The target was a cyclin-like domain-containing protein.

Target sequence: MEKKKPKLSWPCWYYDKADLKKTPSLADGVPAETEARYRREGPRFIFDMGTRLGLHHDTIATAIVFFHRFYMFHSFKLFPRHITATCCLFLAGKVEETPKKCKDLIKVARG

Starting minibinder sequence: NKREELKKRLREFVEKFGKFMSPSDRKKAEKIVEKAIKEIDKNPDLVDLIADIMDKVFDDVDIDFEEMDPEDRGELLLTLAQLLVLFLQ

Computed backbone of the complex, before any changes:
């Protein structure tokens, strides 16, 4: 279920409009609508992949936090969202001590 | 070329994140990386090689993630993403 409040809120990420106007993706020429779509698609991909791998919800949540933070500092043009999502899950698994093999993550990400 | 870039990034990984390892774990990481570097030019599947290296380092080397603040974890994530972007496209 999607969060409603503040829906408008972005969930816990009630971004300042200034922060969203100054992303590296926008600086690289990624259209604002495309970046917004990728910011929605990335977490869905992480959730789907983590669920298929049987990861704990805490691990999945941590990976999503890593994903959002990463793209405040790096561009979707340089780092395709599916590659970053894979790395986010790998690192989140190590941090939460529910590790999955990198080979298994790449396999699920590809297919 | 991508193979030389991979060697460079693997060495930089140990230099950059060695501070989060005990001295003995840092030596393990150095050995794993140098052994992997010798295999880079003859392995036709670099994605598989990178995955093996990442799994072996994170399985055999105790990296202290609890000492990493969000910026350090972000740098580690960047390093991992840079390794995979070279070869996954």
């Amino acid at each position: 279920m999607e969060k409603k409040k503040p829906k408008l809120s972005w969930p816990c990420w009630y971004y300042d409009k200034a922060d969203l106007k100054k992303t590296p993706s926008l600086a690289d020429g990624v259209p604002a609508e495309t970046e917004a779509r990728y910011r929605r698609e990335g977490p869905r991909f992480i959730f789907d992949m983590g669920t298929r791998l049987g990861l704990h919800h805490d691990t999945i949540a941590t990976a999503i936090v890593f994903f959002h933070r990463f793209y405040m500092f790096h561009s979707f043009k340089l780092f395709p969202r599916h590659i970053t999502a894979t790395c986010c899950l790998f690192l989140a698994g190590k941090v939460e001590e529910t590790p999955k093999k990198c080979k298994d993550l790449i396999k699920v990400a590809r297919g | 070329n991508k193979r030389e870039e991979l060697k460079k990034r693997l060495r930089e990984f140990v230099e950059k994140f060695g501070k989060f390892m005990s001295p003995s774990d840092r030596k393990k990481a150095e050995k794993i990386v140098e052994k992997a570097i010798k295999e880079i030019d003859k392995n036709p599947d670099l994605v598989d090689l990178i995955a093996d290296i990442m799994d072996k380092v994170f399985d055999d080397v105790d990296i202290d993630f609890e000492e990493m603040d969000p910026e350090d974890r972000g740098e580690l994530l960047l390093t991992l993403a840079q390794l995979l972007v070279l070869f996954l496209q």

All structures and outcomes described here were computed, so each verdict reflects a predicted interface rather than a measured affinity.

## Mutant 1: D52L/L77Y

The binder mutations D52L/L77Y gave a far poorer predicted binder than the starting design, which remained the parent sequence. D52, on helix 3, had formed a salt bridge with target K103, while L77, on helix 4, had nestled among target F66, F70, C87 and C88. The mutant could not be placed reliably on the target. Loss of the charge pair and crowding by the larger tyrosine were both plausible causes, but they could not be separated.

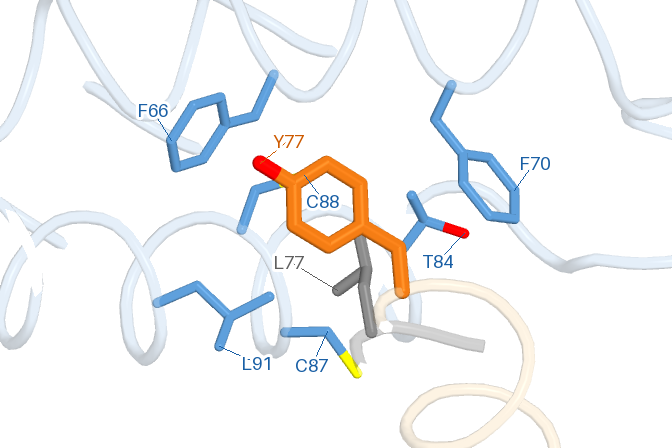
Binder L77Y is shown with the old side chain in gray, the new one in orange and target residues, including F66, F70, C87 and C88, in blue. Throughout, dashed lines are the polar contacts of just the one model drawn; a bond that most other predictions lack is treated as absent in the text.

## Mutant 2: F58Y/L84A

With F58Y/L84A, predicted binding was essentially unchanged, and neither mutation was kept. On helix 3, F58 had lain against target F90 and K94; the more polar tyrosine retained K94 but met P99 instead of F90. On helix 4, L84 had contacted target C87, whereas alanine only grazed I83 and C87, suggesting that this leucine contributed little.

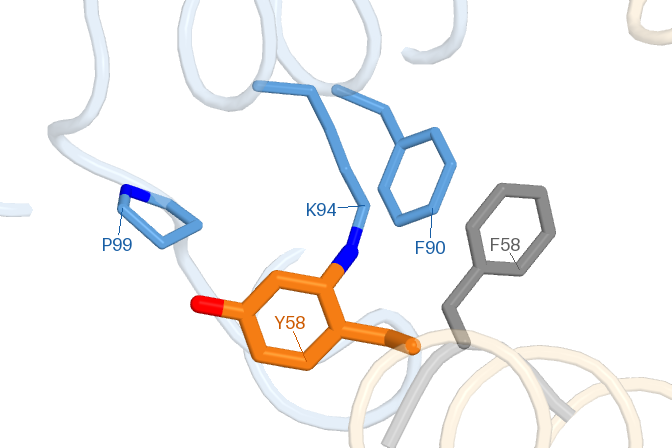
Binder F58Y is shown beside target F90, K94 and P99.

## Mutant 3: L88I

The calculation was indifferent to L88I, and the parent sequence stood. In the binder's C-terminal loop, isoleucine rested on target I83 as leucine had, consistent with their similar size and hydrophobicity. Binder L84 lost its contact with target C87 at no evident cost.

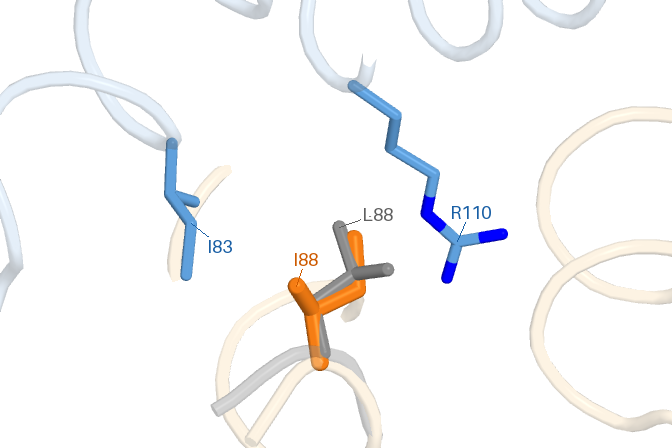
Binder L88I appears with target I83 and R110.

## Mutant 4: V47I

V47I was expected to leave affinity about the same and was not adopted. The helix 3 valine had leaned on target I106, but the larger isoleucine only brushed I106 and R110. New contacts from binder L88 to target R110 and binder Q89 to target P80 brought no net advantage.

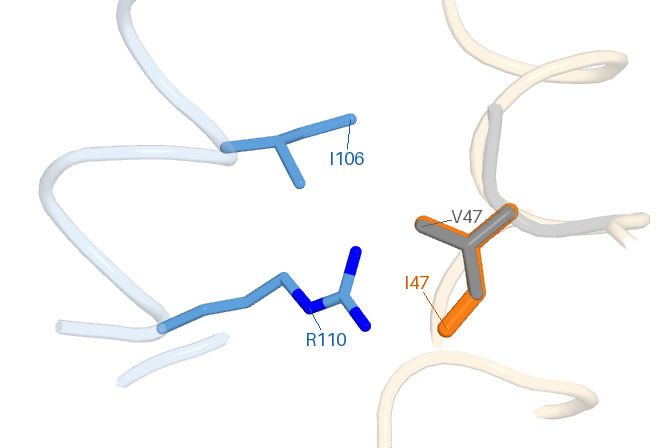
Target I106 and R110 are drawn around binder V47I.

## Mutant 5: D55W

D55W was strongly disfavored by the calculation and was discarded. The helix 3 aspartate had fitted against target K101 and C102 and formed a hydrogen bond with the C102 backbone. Tryptophan made no consistent target contact, and binder V47 and A51 also lost their hold on target I106, C102 and K103. The bulky indole, unable to accept the same hydrogen bond, probably unseated this stretch of the helix.

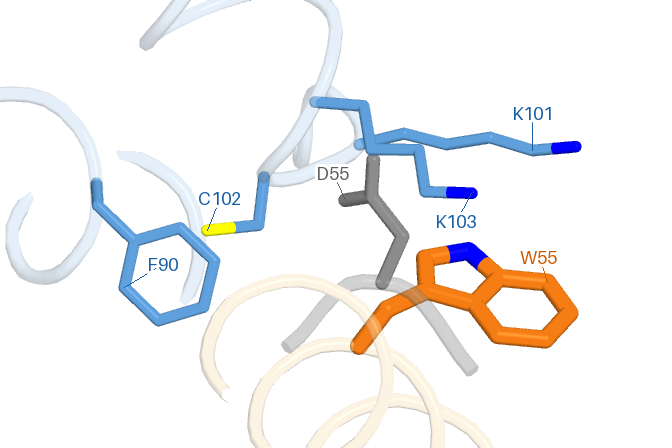
Binder D55W is shown with target F90, K101, C102 and K103.

## Mutant 6: L78Q/L84F

The L78Q/L84F mutant was a comparable predicted binder to the parent sequence, which was retained. On helix 4, L78 had touched target F70, H74 and F79, and the polar glutamine gave up F70. Phenylalanine at binder position 84 kept target C87 and extended to I106. Elsewhere, binder V47 gained target R110 and binder M54 lost target C102, so gains and losses may have balanced.

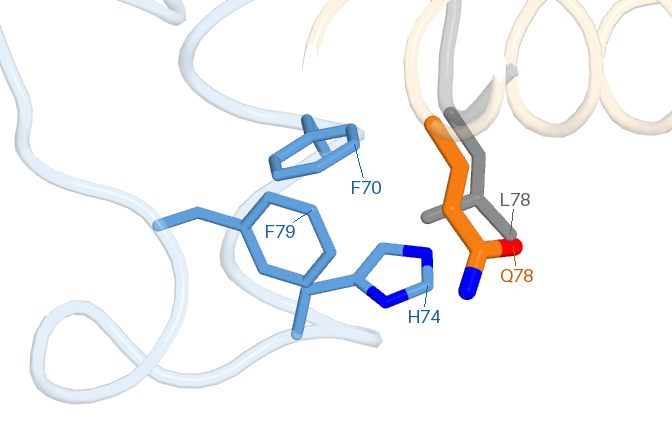
Binder L78Q is seen beside target F70, H74 and F79.

## Mutant 7: L80M/Q82N

Predicted binding hardly moved with L80M/Q82N, and the pair was set aside. Both helix 4 substitutions were conservative: methionine preserved the hydrophobic contacts of leucine with target C87 and F90, and the shorter amide of asparagine still reached target F79. Only the contact between binder L84 and target C87 disappeared.

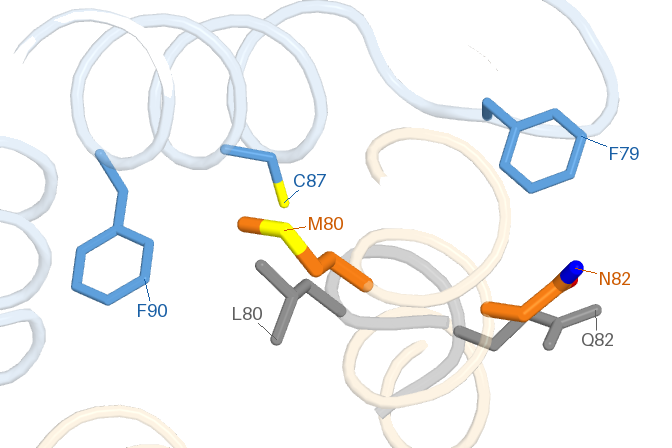
Binder L80M/Q82N is displayed with target F79, C87 and F90.

## Mutant 8: P70E/A81L

P70E/A81L was neither favored nor disfavored, leaving the parent sequence in place. Early in helix 4, P70 had scarcely reached target R69; glutamate formed a salt bridge and a backbone hydrogen bond with it and touched target K7. A81 had contacted only target F79, and leucine added F70, I83, T84 and C87. However, binder R73, L77 and L80 lost target V95, F66 and C87, respectively, suggesting that the new contacts came at the expense of existing ones.

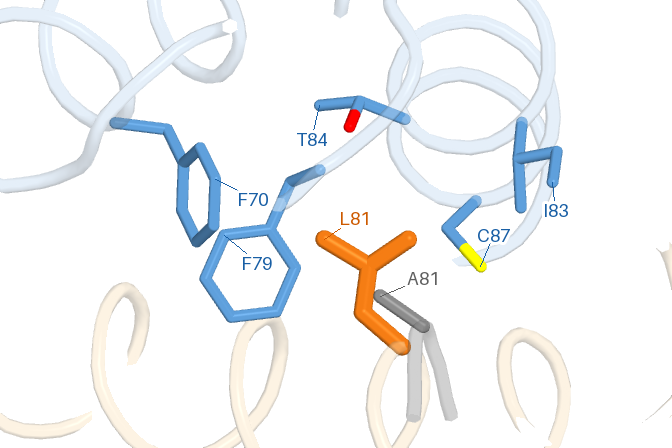
Binder A81L is shown among target F70, F79, I83, T84 and C87.

## Mutant 9: V47W/R73V

Little change in affinity was expected from V47W/R73V, which was not carried forward. Tryptophan retained target I106 and added R110, while valine on helix 4 kept target F66 and exchanged V95 for W13. Binder P70, L77 and L84 gained contacts, but the salt bridge from binder D48 to target K103 was lost, as was the contact of binder L80 with target F90. The interface appeared to have been rearranged without net benefit.

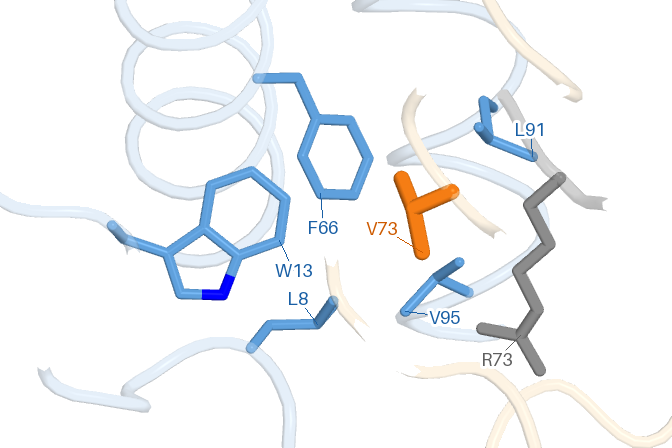
Binder R73V appears with target residues including W13, F66 and V95.

## Mutant 10: D52E/Q82V

Predicted binding was weaker for D52E/Q82V, so the parent sequence was kept. Although glutamate preserved the negative charge, it lost the salt bridge that D52 had made with target K103 and only skimmed that lysine. Valine maintained the glutamine's contact with target F79, while binder V47 parted from target I106. These changes pointed to a need for the shorter aspartate, although neither mutation was tested alone.

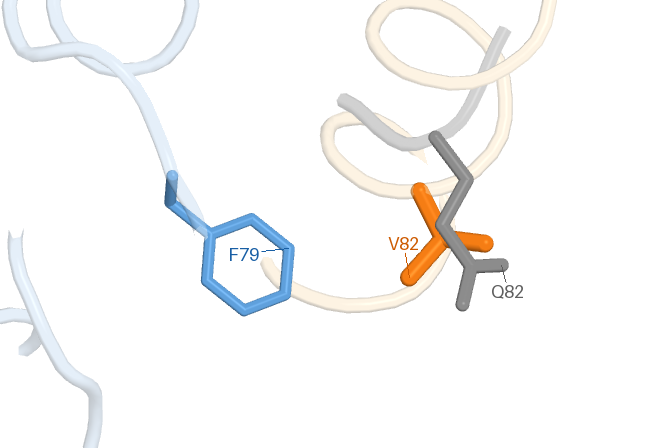
Binder Q82V is drawn next to target F79.

## Mutant 11: L88H

L88H produced a better predicted binder and became the new parent sequence. Leucine in the C-terminal loop had contacted target I83, whereas histidine lay against both P80 and I83. Binder L84 also shifted from target C87 to I83. The flat, partly polar imidazole may have suited this end of the interface better than either leucine or isoleucine.

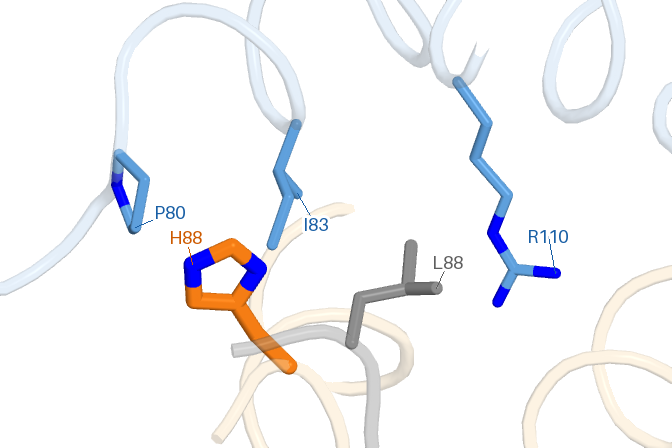
Binder L88H is shown with target P80, I83 and R110.

## Mutant 12: F65R

F65R was expected to reduce affinity sharply and was rejected. From the loop between helices 3 and 4, phenylalanine had covered target L91, K94 and V95. Arginine retained only K94, and binder V85 lost target F79. The likely penalty came from abandoning a hydrophobic patch while placing a positive charge beside a lysine.

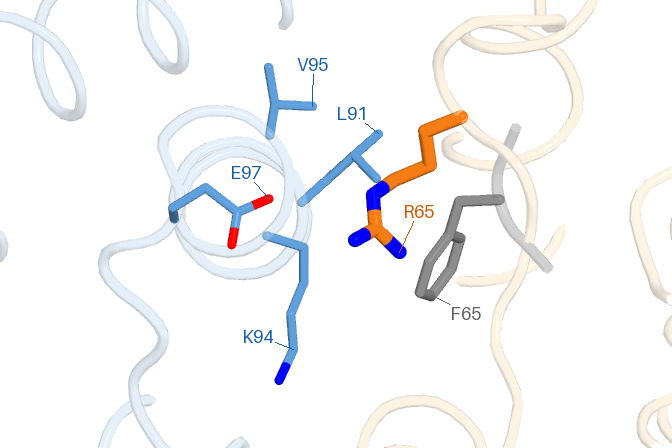
Target L91, K94, V95 and E97 are drawn around binder F65R.

## Mutant 13: Q82Y

Q82Y made predicted binding much weaker and was not retained. Tyrosine contacted target F79 just as glutamine had, and no other contacts changed. The contacts therefore did not explain the large penalty.

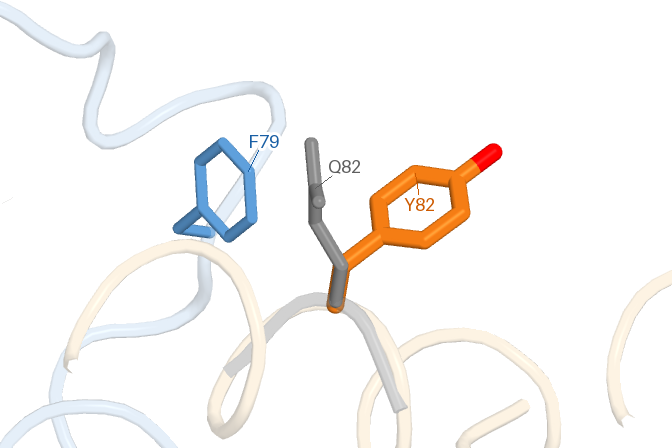
Binder Q82Y is seen with target F79.

## Mutant 14: P70M

The calculation placed P70M about level with the parent sequence, which stayed unchanged. Where proline had only grazed target R69, methionine lay against target P6, F66 and R69 and made a backbone hydrogen bond to R69. As in the mutant containing P70E, additional contacts here did not translate into stronger predicted binding.

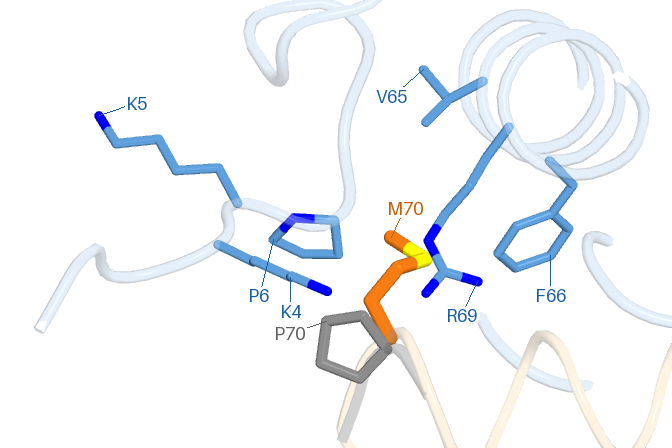
Binder P70M is shown with target residues including P6, F66 and R69.

## Mutant 15: A81I/L84V

The A81I/L84V mutant was a poorer predicted binder and was dropped. Isoleucine added target F70, T84 and C87 to the alanine's contact with F79, and valine kept target I83 while adding C87. Meanwhile, binder D52, M54 and Q82 lost their packing against target K103, F90 and F79, respectively. Both new residues were β-branched, a shape that helices accommodate less readily, and either could have disturbed the fit.

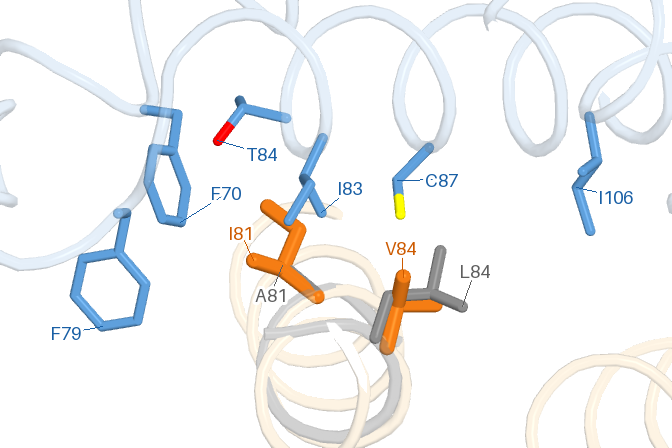
Binder A81I/L84V appears among target F70, F79, I83, T84, C87 and I106.

## Mutant 16: V47I/L84K

The calculation disfavored V47I/L84K, and the parent sequence stood. Isoleucine lost the valine's contact with target I106 and hardly reached R110. Lysine kept the leucine's contact with target I83 and added C87, bringing a charge to a largely nonpolar surface. Binder A81 gained target F70, but binder D52 lost packing with target K103, and binder D59 its salt bridge with target K94. L84K was the likelier cause, since V47I alone had been neutral, albeit in the earlier parent sequence.

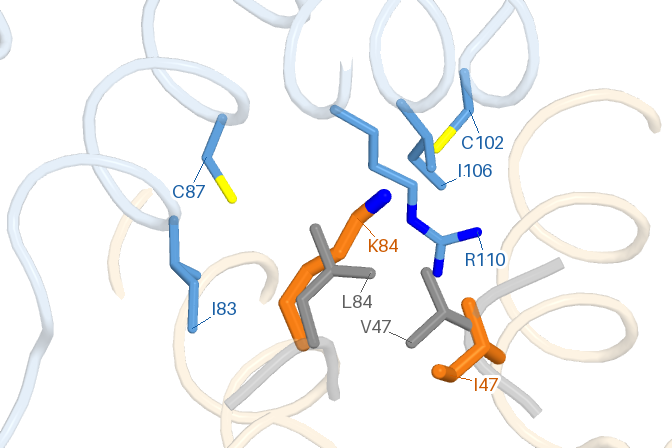
Binder V47I/L84K is displayed with target I83, C87, C102, I106 and R110.

## Mutant 17: Q82A

Q82A left predicted binding much as it was and was not adopted. Alanine nearly lost the contact that glutamine had made with target F79, implying that it was dispensable. Position 82 thus seemed more tolerant of a shortened side chain than of a bulky aromatic one.

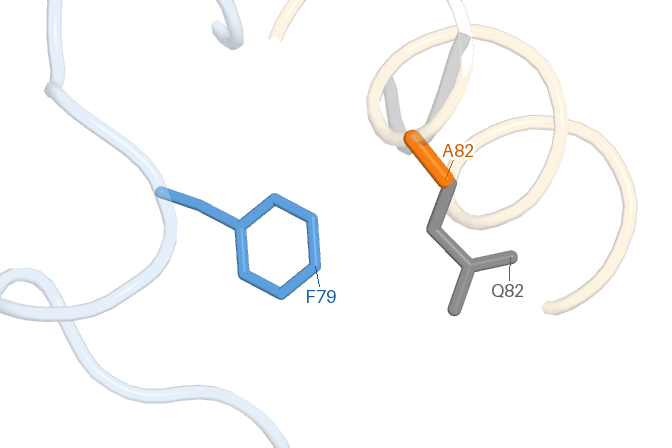
Binder Q82A is shown beside target F79.

## Mutant 18: F65L/P70M

F65L/P70M was expected to enhance affinity, and both mutations joined L88H in the parent sequence. Leucine retained target K94 and V95 but gave up L91, while methionine contacted target F66 and R69, again with a backbone hydrogen bond to R69. Because P70M alone had been neutral, the gain probably required F65L, either by itself or in combination. The contacts offered no clear reason: binder L84 and V85 lost target I83 and F79, respectively, and binder E66 approached the like-charged target E97.

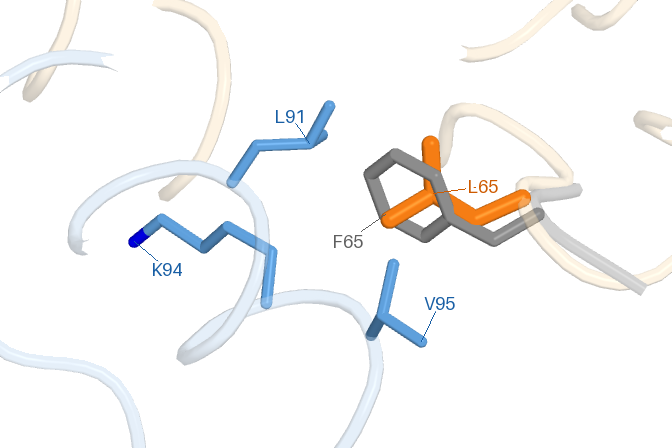
Binder F65L is drawn with target L91, K94 and V95.

## Mutant 19: A81T

A81T yielded an equivalent predicted binder and was not kept. Threonine preserved the alanine's contact with target F79 and added T84. Binder L84 regained target I83, while binder D55 lost a hydrogen bond to the backbone of target K103. Tolerance of threonine suggested that β-branching at position 81 was not enough to explain the result for A81I/L84V.

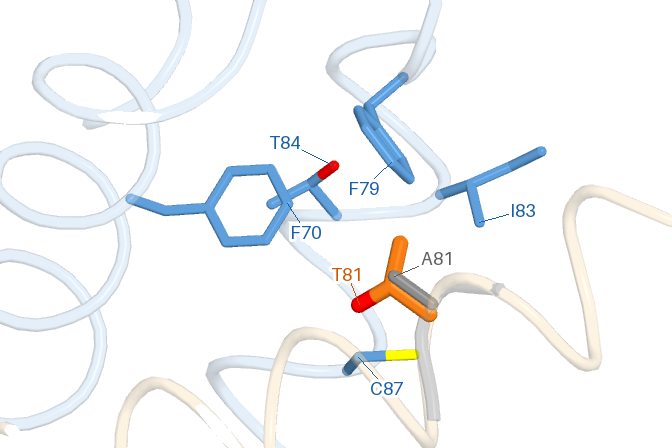
Binder A81T is seen among target F70, F79, I83, T84 and C87.

## The resulting design

The best design carried F65L/P70M/L88H and was a better predicted binder than the starting sequence, with a confidently modelled interface.

Final sequence: NKREELKKRLREFVEKFGKFMSPSDRKKAEKIVEKAIKEIDKNPDLVDLIADIMDKVFDDVDIDLEEMDMEDRGELLLTLAQLLVLFHQ

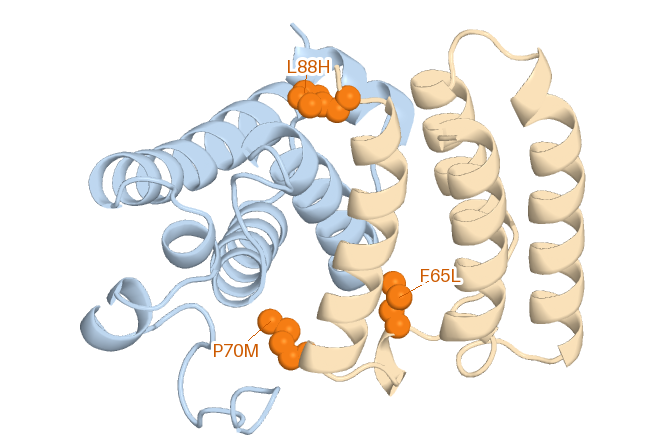
The final complex is shown with the target in pale blue, the binder in pale orange and the side chains changed by F65L/P70M/L88H as orange spheres.

Overall, the predictions favored a hydrophobic binder face flanked by acidic residues. On helix 4, L76, L77, L78, L80 and A81 covered the target surface formed by F66, F70, F79, C87, F90 and L91, and helix 3 added nonpolar contacts through V47, A51, M54 and F58. Binder D48, D52 and D59 paired with target K94, K101 and K103, while binder D55 hydrogen-bonded to the target backbone at C102 and K103. Short acidic side chains appeared to be the safest choice at binder positions 52 and 55.

In the binder's loops, the calculation favored histidine at 88, which in the final model contacted target P80 and I83 and hydrogen-bonded to target H82. It also favored a hydrophobic residue at 65, with leucine faring best when accompanied by M70. It strongly disfavored tryptophan at 55, arginine at 65 and tyrosine at 82. Evidence from paired mutations argued, less conclusively, against replacing D52, placing tyrosine at 77 or lysine at 84, and combining I81 with V84. Extra contacts at binder positions 47, 70 and 81 did not reliably help, and the predictions favored designs that kept the aspartates and the central leucines in place while refining the loops.